A serine in the Gly-X-Ser-X-Gly motif typical of serine hydrolases marks this site on the target, an esterase from Brochothrix.

Target sequence: MALLKLNFYSQHLGMATNVNVLFPEQAIEEELQLVYLLHGLSDDSNAWLNNSSVSRYIMGKPIVVVMPEVGRSFYHDIGEGANYYRYLSEELPKQIAYFINRRIPSDRTHVMGLSMGGFGALKWGLNQADKFATVGSFSGAMYLEQLWEDDANRNTEFTRLFGKKENISQSVNDLEHAYCHAEKVNPQLVVRQYCGDLDYLYKYNQRLKTFAEQRALDYRFSIGQGESHTWSYWDKSLARALREIY

Starting minibinder: GDEVFAAMEQFMVATIAELRRRGESREFIDYLQKSLDDARAQRAEVRALRAEGDSPEYREALAKLRKNVANFLENTQQPLRMSRAALDALLALL

Predicted starting complex, target first:
């Protein structure tokens, strides 16, 4: 198992950025799986390495794990050279293919994430459903318009990121809109959602469940009984999600 | 009054300490801590404006403080296993 610590200039970000990659050097001749593993609001590209057993879960398996860094952007194009969604969706896959000298097809490509990264995984995976086999969300910070309305403490940051609440609807940040798109573009897409029933984001995760259960994608919501917004739960949930892809 | 917000501040402090002890993520703890820090600043602002009498500025500052504390209570209801009735009783104090 190799750990690649990449630092490269991003055109969409207008700056150097960090990416950590777990690469299965001993399984290079096998059909590789690719997992983009997205961090939360207060984290960086090291968070999953420092707080989970991801390296142990993929040991000896042909799985590449890519952990990018997006600051507090909510994986959104903020403008003025801070275009984190275009960086993620257009630039990062090309850079990874270049650095690992391998193009991994969409039916072996997956995206997963926690909290802000759970939103990011759903945003990217649903809006570009033809690029992915699986989307995984761990305690996702979803339904930004409702989260913004419910929590005045987010007003300054969300205004800076998104402008107005009305800009969320029917945009790439509208997960229900993205979900309907995903059904059309890739009806084989697998969606896996995880959230503890003591997590402060639980009600937003229940809202997605209510919506998604009326839809056609292969969807499952795993509720953690007595679990909260913790790395212990996210680590355990990651292990389950990875067992499903390999 | 101010006594209610003093009590709510103490509740916010105790809640953050308890959730930290339980191993809640840094993301959530830092979020709650920011809410507490903002509430302290907002309470100081409300006190200063009240000393000048009832005004639109005072009422707006007080509404902001109430909303911040209410958001904290709503966001901690689930992890504290607080009943809806208990939460509504706390919100009614604001």
């Amino acid at each position: 198992m190799a750990l690649l610590k990449l630092n490269f200039y991003s055109q969409h970000l207008g700056m150097a950025t960090n990416v950590n990659v777990l690469f299965p050097e001993q399984a290079i001749e096998e059909e590789l799986q690719l997992v983009y593993l997205l961090h939360g609001l207060s984290d960086d590209s090291n968070a999953w390495l420092n707080n989970s057993s991801v390296s142990r879960y993929i040991m000896g398996k042909p799985i590449v794990v890519v952990m990018p860094e997006v600051g507090r952007s909510f994986y959104h194009d903020i403008g003025e050279g801070a275009n984190y969604y275009r960086y993620l969706s257009e630039e990062l896959p090309k850079q990874i293919a270049y650095f690992i000298n391998r193009r991994i097809p969409s039916d072996r490509t997956h995206v997963m994430g926690l909290s802000m990264g759970g939103f990011g995984a759903l945003k990217w995976g649903l809006n570009q459903a033809d690029k992915f086999a699986t989307v995984g969300s761990f305690s996702g910070a979803m339904y930004l318009e409702q989260l913004w309305e419910d929590d005045a403490n987010r007003n300054t940051e969300f205004t800076r990121l998104f402008g107005k609440k009305e800009n969320i609807s029917q945009s790439v940040n509208d997960l229900e809109h993205a979900y309907c798109h995903a059904e059309k573009v890739n009806p084989q897409l697998v969606v896996r959602q995880y959230c503890g029933d003591l997590d402060y984001l639980y009600k937003y995760n229940q809202r997605l469940k209510t919506f998604a259960e009326q839809r056609a994608l292969d969807y499952r919501f795993s509720i953690g009984q007595g679990e909260s917004h913790t790395w212990s739960y996210w680590d355990k949930s990651l292990a389950r999600a990875l067992r499903e892809i390999y | 009054g101010d006594e209610v917000f003093a009590a709510m501040e103490q509740f916010m402090v105790a809640t953050i300490a308890e959730l930290r002890r339980r191993g809640e993520s840094r993301e959530f703890i830092d979020y709650l801590q920011k809410s507490l820090d903002d509430a302290r600043a907002q309470r100081a602002e409300v006190r200063a404006l009240r000393a000048e009498g009832d005004s639109p500025e005072y009422r707006e500052a007080l509404a902001k403080l109430r909303k911040n504390v209410a958001n904290f209570l709503e966001n901690t209801q689930q992890p504290l296993r607080m009943s809806r009735a208990a939460l509504d009783a706390l919100l009614a104090l604001l």

The binder has 94 residues, so higher numbers belong to the target, and lower ones to the binder unless stated otherwise. That serine, Ser115, hydrogen-bonds to Glu27 in the binder's second helix. The preceding loop meets Ser228, His229 and Trp234, while the second and third helices face Asp151, Asn153, Leu198 and Tyr200. All structures and effects on binding here are computed predictions, not measurements.

The first design makes E24L in the loop, where Glu24 hydrogen-bonds to Ser228. The substitution is predicted to be tolerated, and the start remains the running best. Leucine only grazes Ser228, His229 and Thr230, which suggests that the hydrogen bond is dispensable in this background.

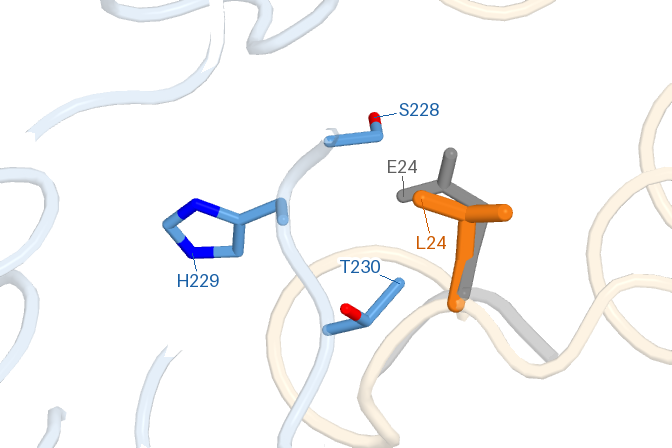
E24L beside Ser228, His229 and Thr230, with the old side chain gray, the new one orange and target residues blue. Dashes in these pictures mark polar contacts in a single prediction; the text goes by what most predictions agree on, which may be fewer bonds.

D38N changes a second-helix aspartate that has no lasting contact with the target. It is predicted to be advantageous and is carried forward. Asn38 rests against Asn153 and hydrogen-bonds to it. An amide can both donate and accept, and may also be more comfortable than a carboxylate near this acidic stretch of the target.

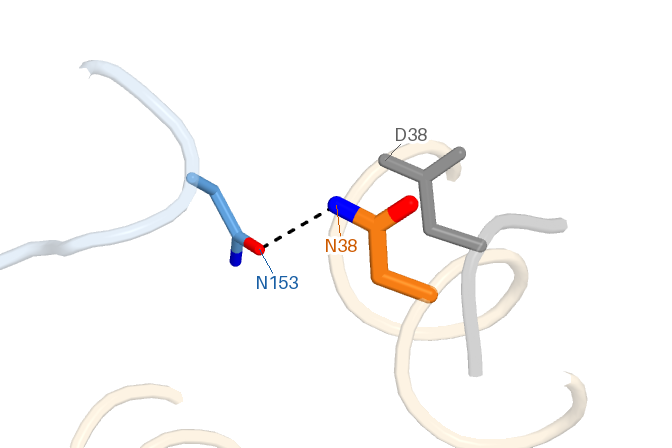
D38N and the target's Asn153.

E24K reverses the charge of the glutamate bonded to Ser228. The prediction is severe damage, and Glu24 stays. The binder can no longer be placed reliably, so contacts offer no explanation. Since leucine is tolerated, the positive charge is a likelier cause than the missing bond.

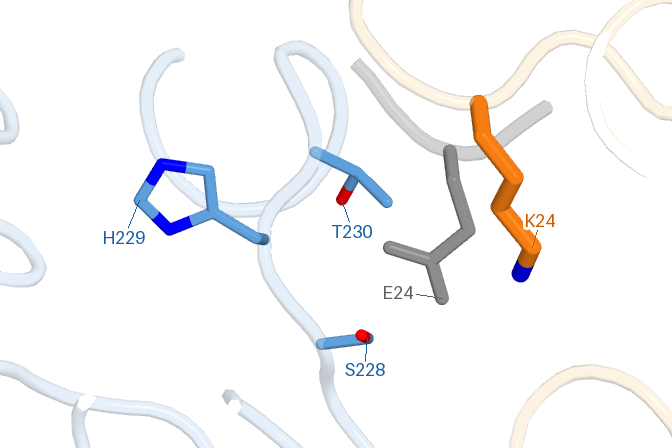
E24K with Ser228, His229 and Thr230 of the target.

Q10A/Q78A shortens Gln10, which has no steady target partner in the first helix, and Gln78, which reaches from the third helix to touch Leu198 and hydrogen-bond to the Asp197 backbone. The pair is predicted to be advantageous and joins the running best. Ala78 keeps only the Leu198 contact, and Ala10 adds none. The contacts do not explain the gain, and neither substitution can be credited alone.

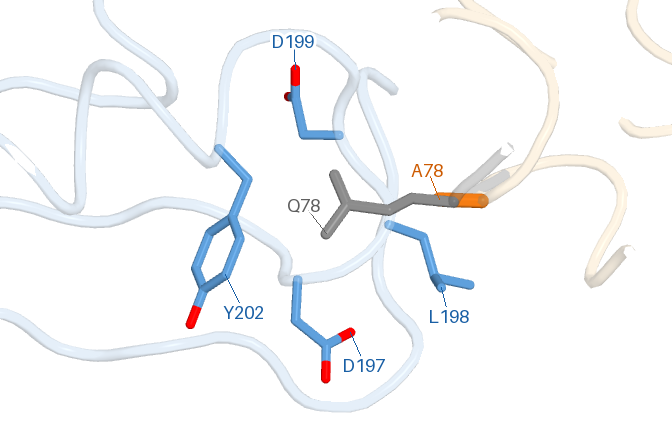
Q78A beside Asp197, Leu198, Asp199 and Tyr202.

In E24G/N75R, the residues replaced are the glutamate bonded to Ser228 and a third-helix asparagine lying against Tyr200. This design is predicted to be damaging and is dropped. Arg75 keeps Tyr200 and forms a salt bridge with Asp151, but Gly24 hardly reaches the target and Ser25 loses its packing against His229. A more flexible loop may outweigh the salt bridge, though arginine could share the blame.

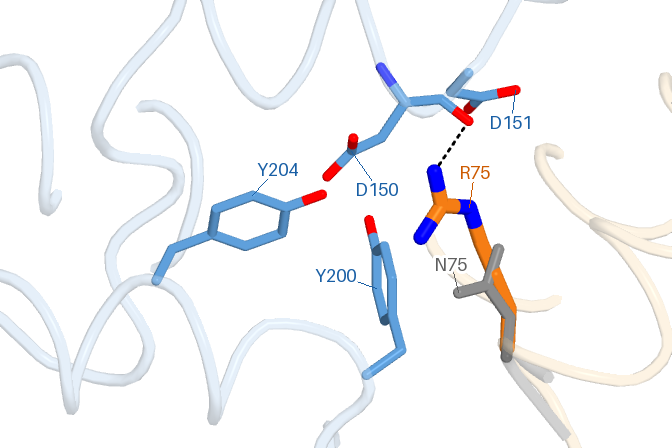
N75R among Asp150, Asp151, Tyr200 and Tyr204.

V13I/K34E alters a first-helix valine with no regular target contact and a second-helix lysine that hydrogen-bonds to the Asn153 backbone. The result is predicted to be neutral, leaving the running best unchanged. Ile13 finds no partner and Glu34 just brushes the target's Arg72, so the lysine's bond seems to contribute little.

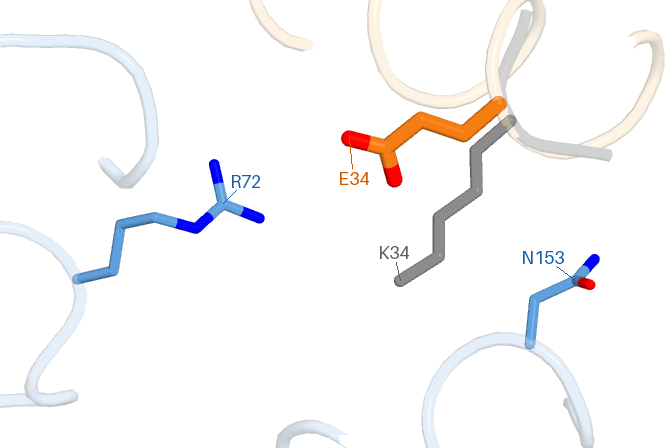
K34E with the target's Arg72 and Asn153.

R26Q/R81G removes Arg26 of the second helix, salt-bridged to the target's Asp43, and loop residue Arg81, which leans on Leu198. These changes are predicted to be tolerated, but are not kept. Neither new residue holds a contact, while Asp30 gains a hydrogen bond to the target's Ser42. Either that compensates or the arginines are peripheral.

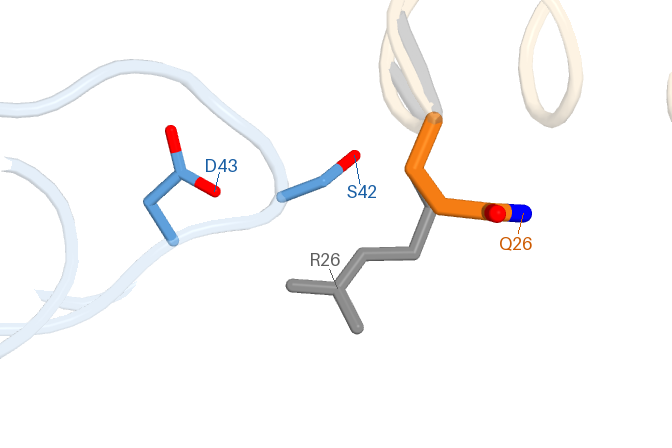
R26Q near the target's Ser42 and Asp43.

S25R replaces the loop serine that nestles against His229 and Trp234 and hydrogen-bonds to the His229 backbone. It is predicted to be strongly damaging, so serine remains. No dependable binding arrangement emerges, plausibly because arginine is too large for so close an approach.

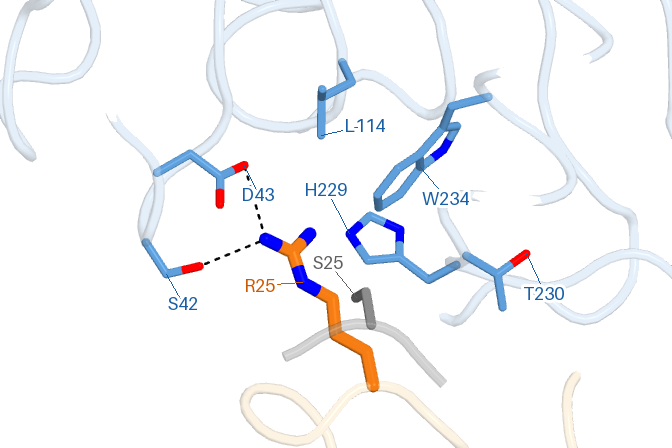
S25R amid target residues including Leu114, His229, Thr230 and Trp234.

R26V/A78R exchanges the arginine paired with the target's Asp43 and the alanine touching Leu198. Little change is predicted, and the running best stands. Val26 has no stable contact, Arg78 bonds to the Asp197 backbone and lies along Leu198 and Tyr202, and Lys67 gains a salt bridge with Glu149. Extra contacts need not add up to a predicted advantage.

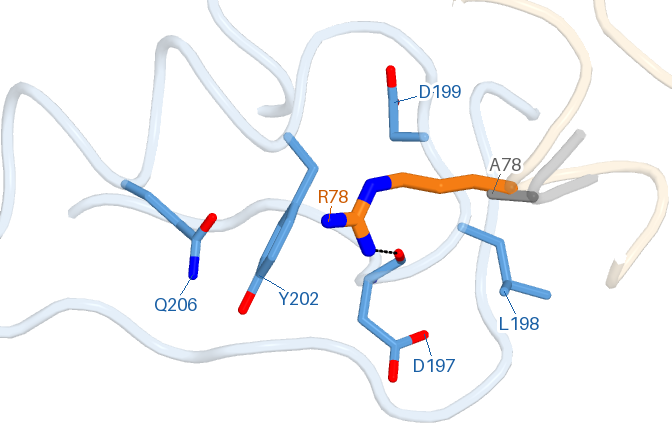
A78R with Asp197, Leu198, Asp199, Tyr202 and Gln206.

Y31H/P79Y changes second-helix Tyr31, which hydrogen-bonds to Asp151 and presses against it, Arg154 and Tyr200, and third-helix Pro79, which skims Leu198 and Ser228. Predicted to be very damaging, the pair is discarded. The binder shifts position, with His31 touching Tyr200 and bonding to Ser228, and Tyr79 grazing the target's Leu41 and Ser42. Histidine may fail to span the gap that tyrosine fills, or replacing proline may reshape the helix end.

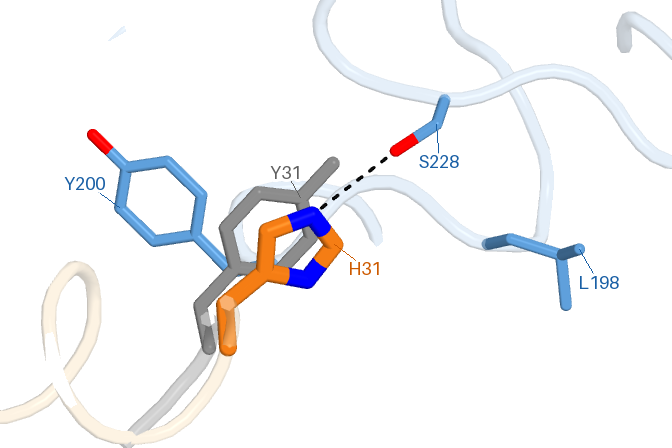
Y31H with Leu198, Tyr200 and Ser228, the old binder overlaid on the new pose.

M12Q/K34M swaps first-helix Met12, which lacks a steady target contact, and the lysine bonded to the Asn153 backbone. The combination is predicted to be advantageous and becomes the running best. Met34 lies against Asn153, while Gln12 stays unengaged. Nonpolar packing may suit position 34 better than a charge, but the two substitutions are not tested apart.

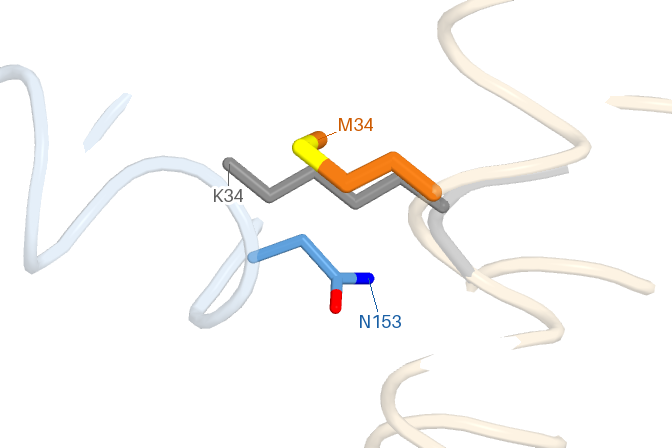
K34M next to Asn153.

E24A/R81F replaces Glu24, now bonded to the His229 backbone as well as Ser228, and the arginine on Leu198. Heavy damage is predicted, and neither substitution is retained. Phe81 preserves the Leu198 contact, whereas Ala24 scarcely meets His229 and Thr230. That points toward the shortened side chain at position 24, without clearing the phenylalanine.

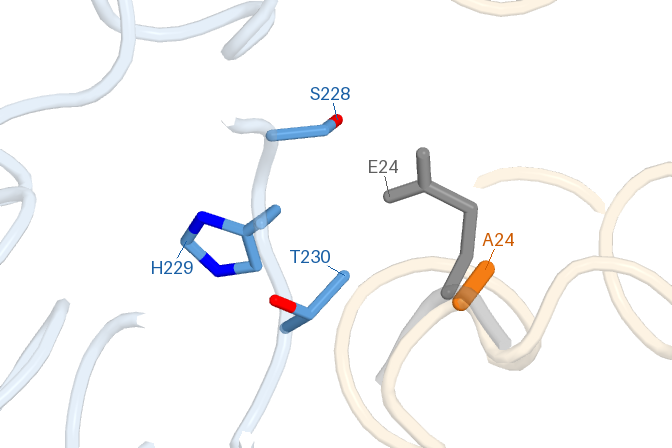
E24A facing Ser228, His229 and Thr230.

F28I/N75F acts on second-helix Phe28, which touches Tyr200 and His229, and on Asn75, also against Tyr200. It is predicted to be highly damaging and is set aside. Both new residues keep those partners, but Tyr31 leaves Arg154 and Tyr200 and bonds to Asn153, and Glu27 loses its bond to the backbone of the target's Leu41. Altered shapes around Tyr200 appear to unsettle their neighbours.

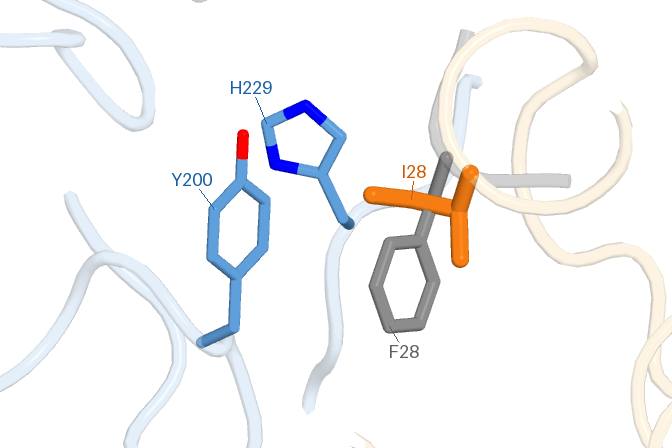
F28I with Tyr200 and His229.

S25N modestly enlarges the serine held against His229 and Trp234. The substitution is predicted to be damaging and is not adopted. Asn25 keeps the packing and the main-chain pairing but loses serine's additional bond to the His229 backbone. Glu27 also gives up its bond to the target's Leu41, and Phe28 parts from His229. As with arginine, the space seems to call for something smaller.

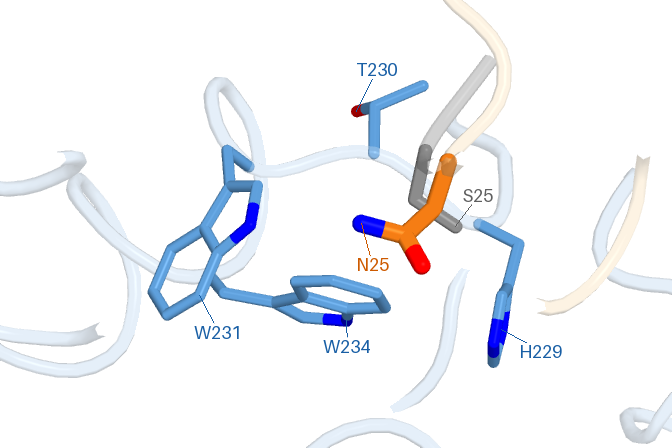
S25N beside His229, Thr230, Trp231 and Trp234.

E24F/Y31N replaces the glutamate bonded to Ser228 and His229 and the tyrosine spanning Asp151, Arg154 and Tyr200. This is predicted to be severely damaging, and the running best holds. With no trustworthy placement, there are no new contacts to read. Losing Tyr31 is a plausible cause, though it is never changed alone.

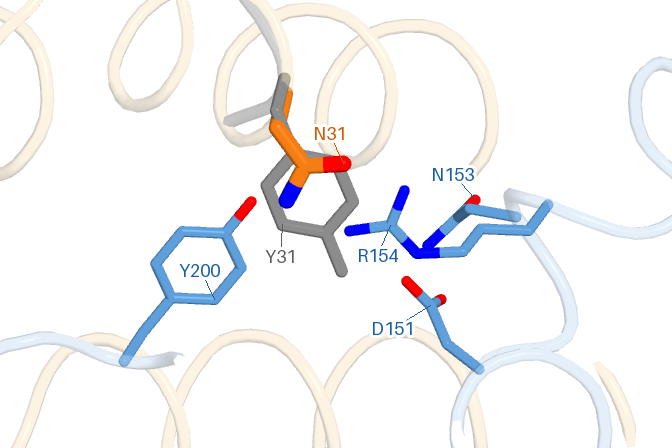
Y31N overlaid on the earlier design's pose, with Asp151, Asn153, Arg154 and Tyr200.

N71V/P79L changes third-helix Asn71, hydrogen-bonded to Asp151, and the proline lightly touching Leu198 and Ser228. The design is predicted to be tolerated and does not displace the running best. Val71 touches Asp151 without the bond, and Leu79 gains Leu198 as Arg81 loses it. Glu27's bond to the target's Leu41 also lapses, so the new packing may simply offset the losses.

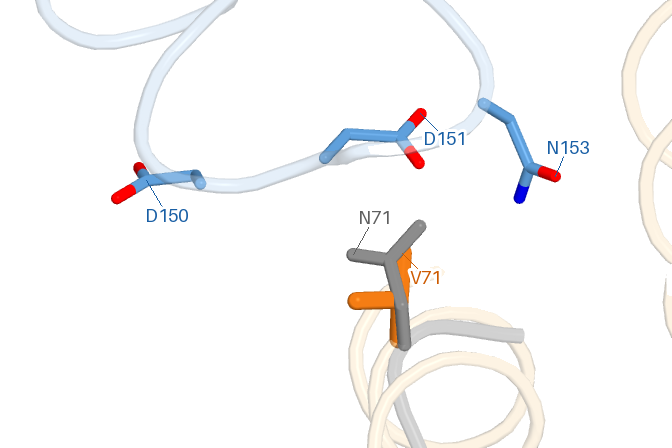
N71V near Asp150, Asp151 and Asn153.

A78Y puts an aromatic ring in place of the alanine on Leu198. The effect is predicted to be damaging, so alanine stays. Tyr78 reaches Tyr202 as well as Leu198, but Tyr31 loses Arg154 and Tyr200. Because the design with flexible arginine here is tolerated, rigid bulk seems a likelier problem than size alone.

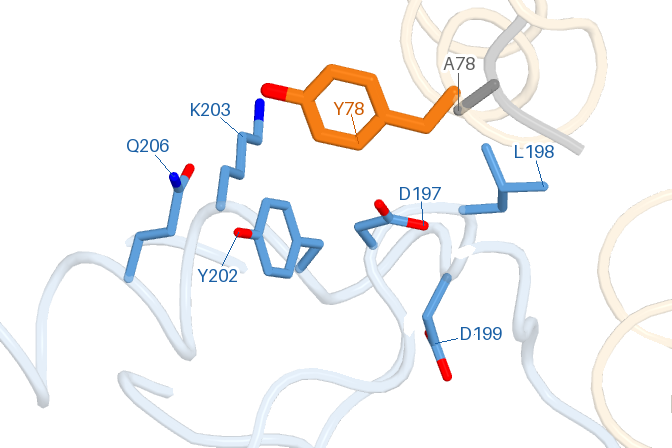
A78Y among target residues including Asp197, Leu198, Tyr202 and Lys203.

The best design overall carries Q10A/M12Q/K34M/D38N/Q78A. It is predicted to have a large advantage over the start, and its interface is modelled with confidence.

Final sequence: GDEVFAAMEAFQVATIAELRRRGESREFIDYLQMSLDNARAQRAEVRALRAEGDSPEYREALAKLRKNVANFLENTQAPLRMSRAALDALLALL

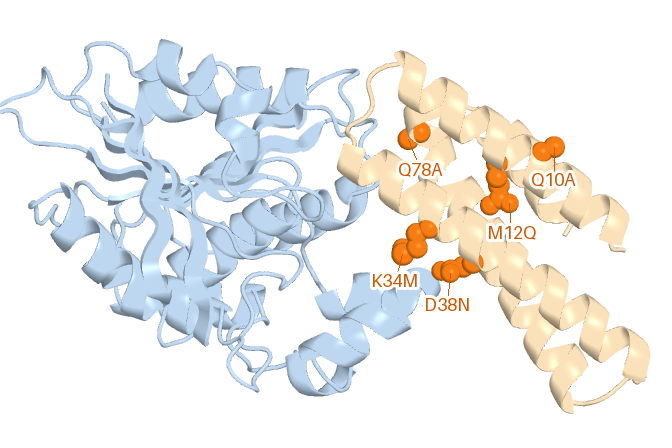
The final complex, with the target pale blue, the binder pale orange and side chains that differ from the start as orange spheres.

The predictions favor a close fit around Ser115 and His229: a small serine at binder position 25, Glu27 bonding to both target residues (though never varied), and glutamate at 24, where leucine is the only tolerated replacement tried. They favor keeping aromatic Phe28 and Tyr31, along with Asn75, around Tyr200, although that evidence comes from paired substitutions. Asn153 is best met by neutral side chains, with Ser35, Asn38 and Asn68 supplying hydrogen bonds and Met34 packing alongside. Alanine at 78 suffices against Leu198, and positions 26 and 71 appear permissive. The changes to avoid are a positive charge at 24, larger side chains at 25, tyrosine at 78, and any new contact that pulls Tyr31 away from Arg154 and Tyr200.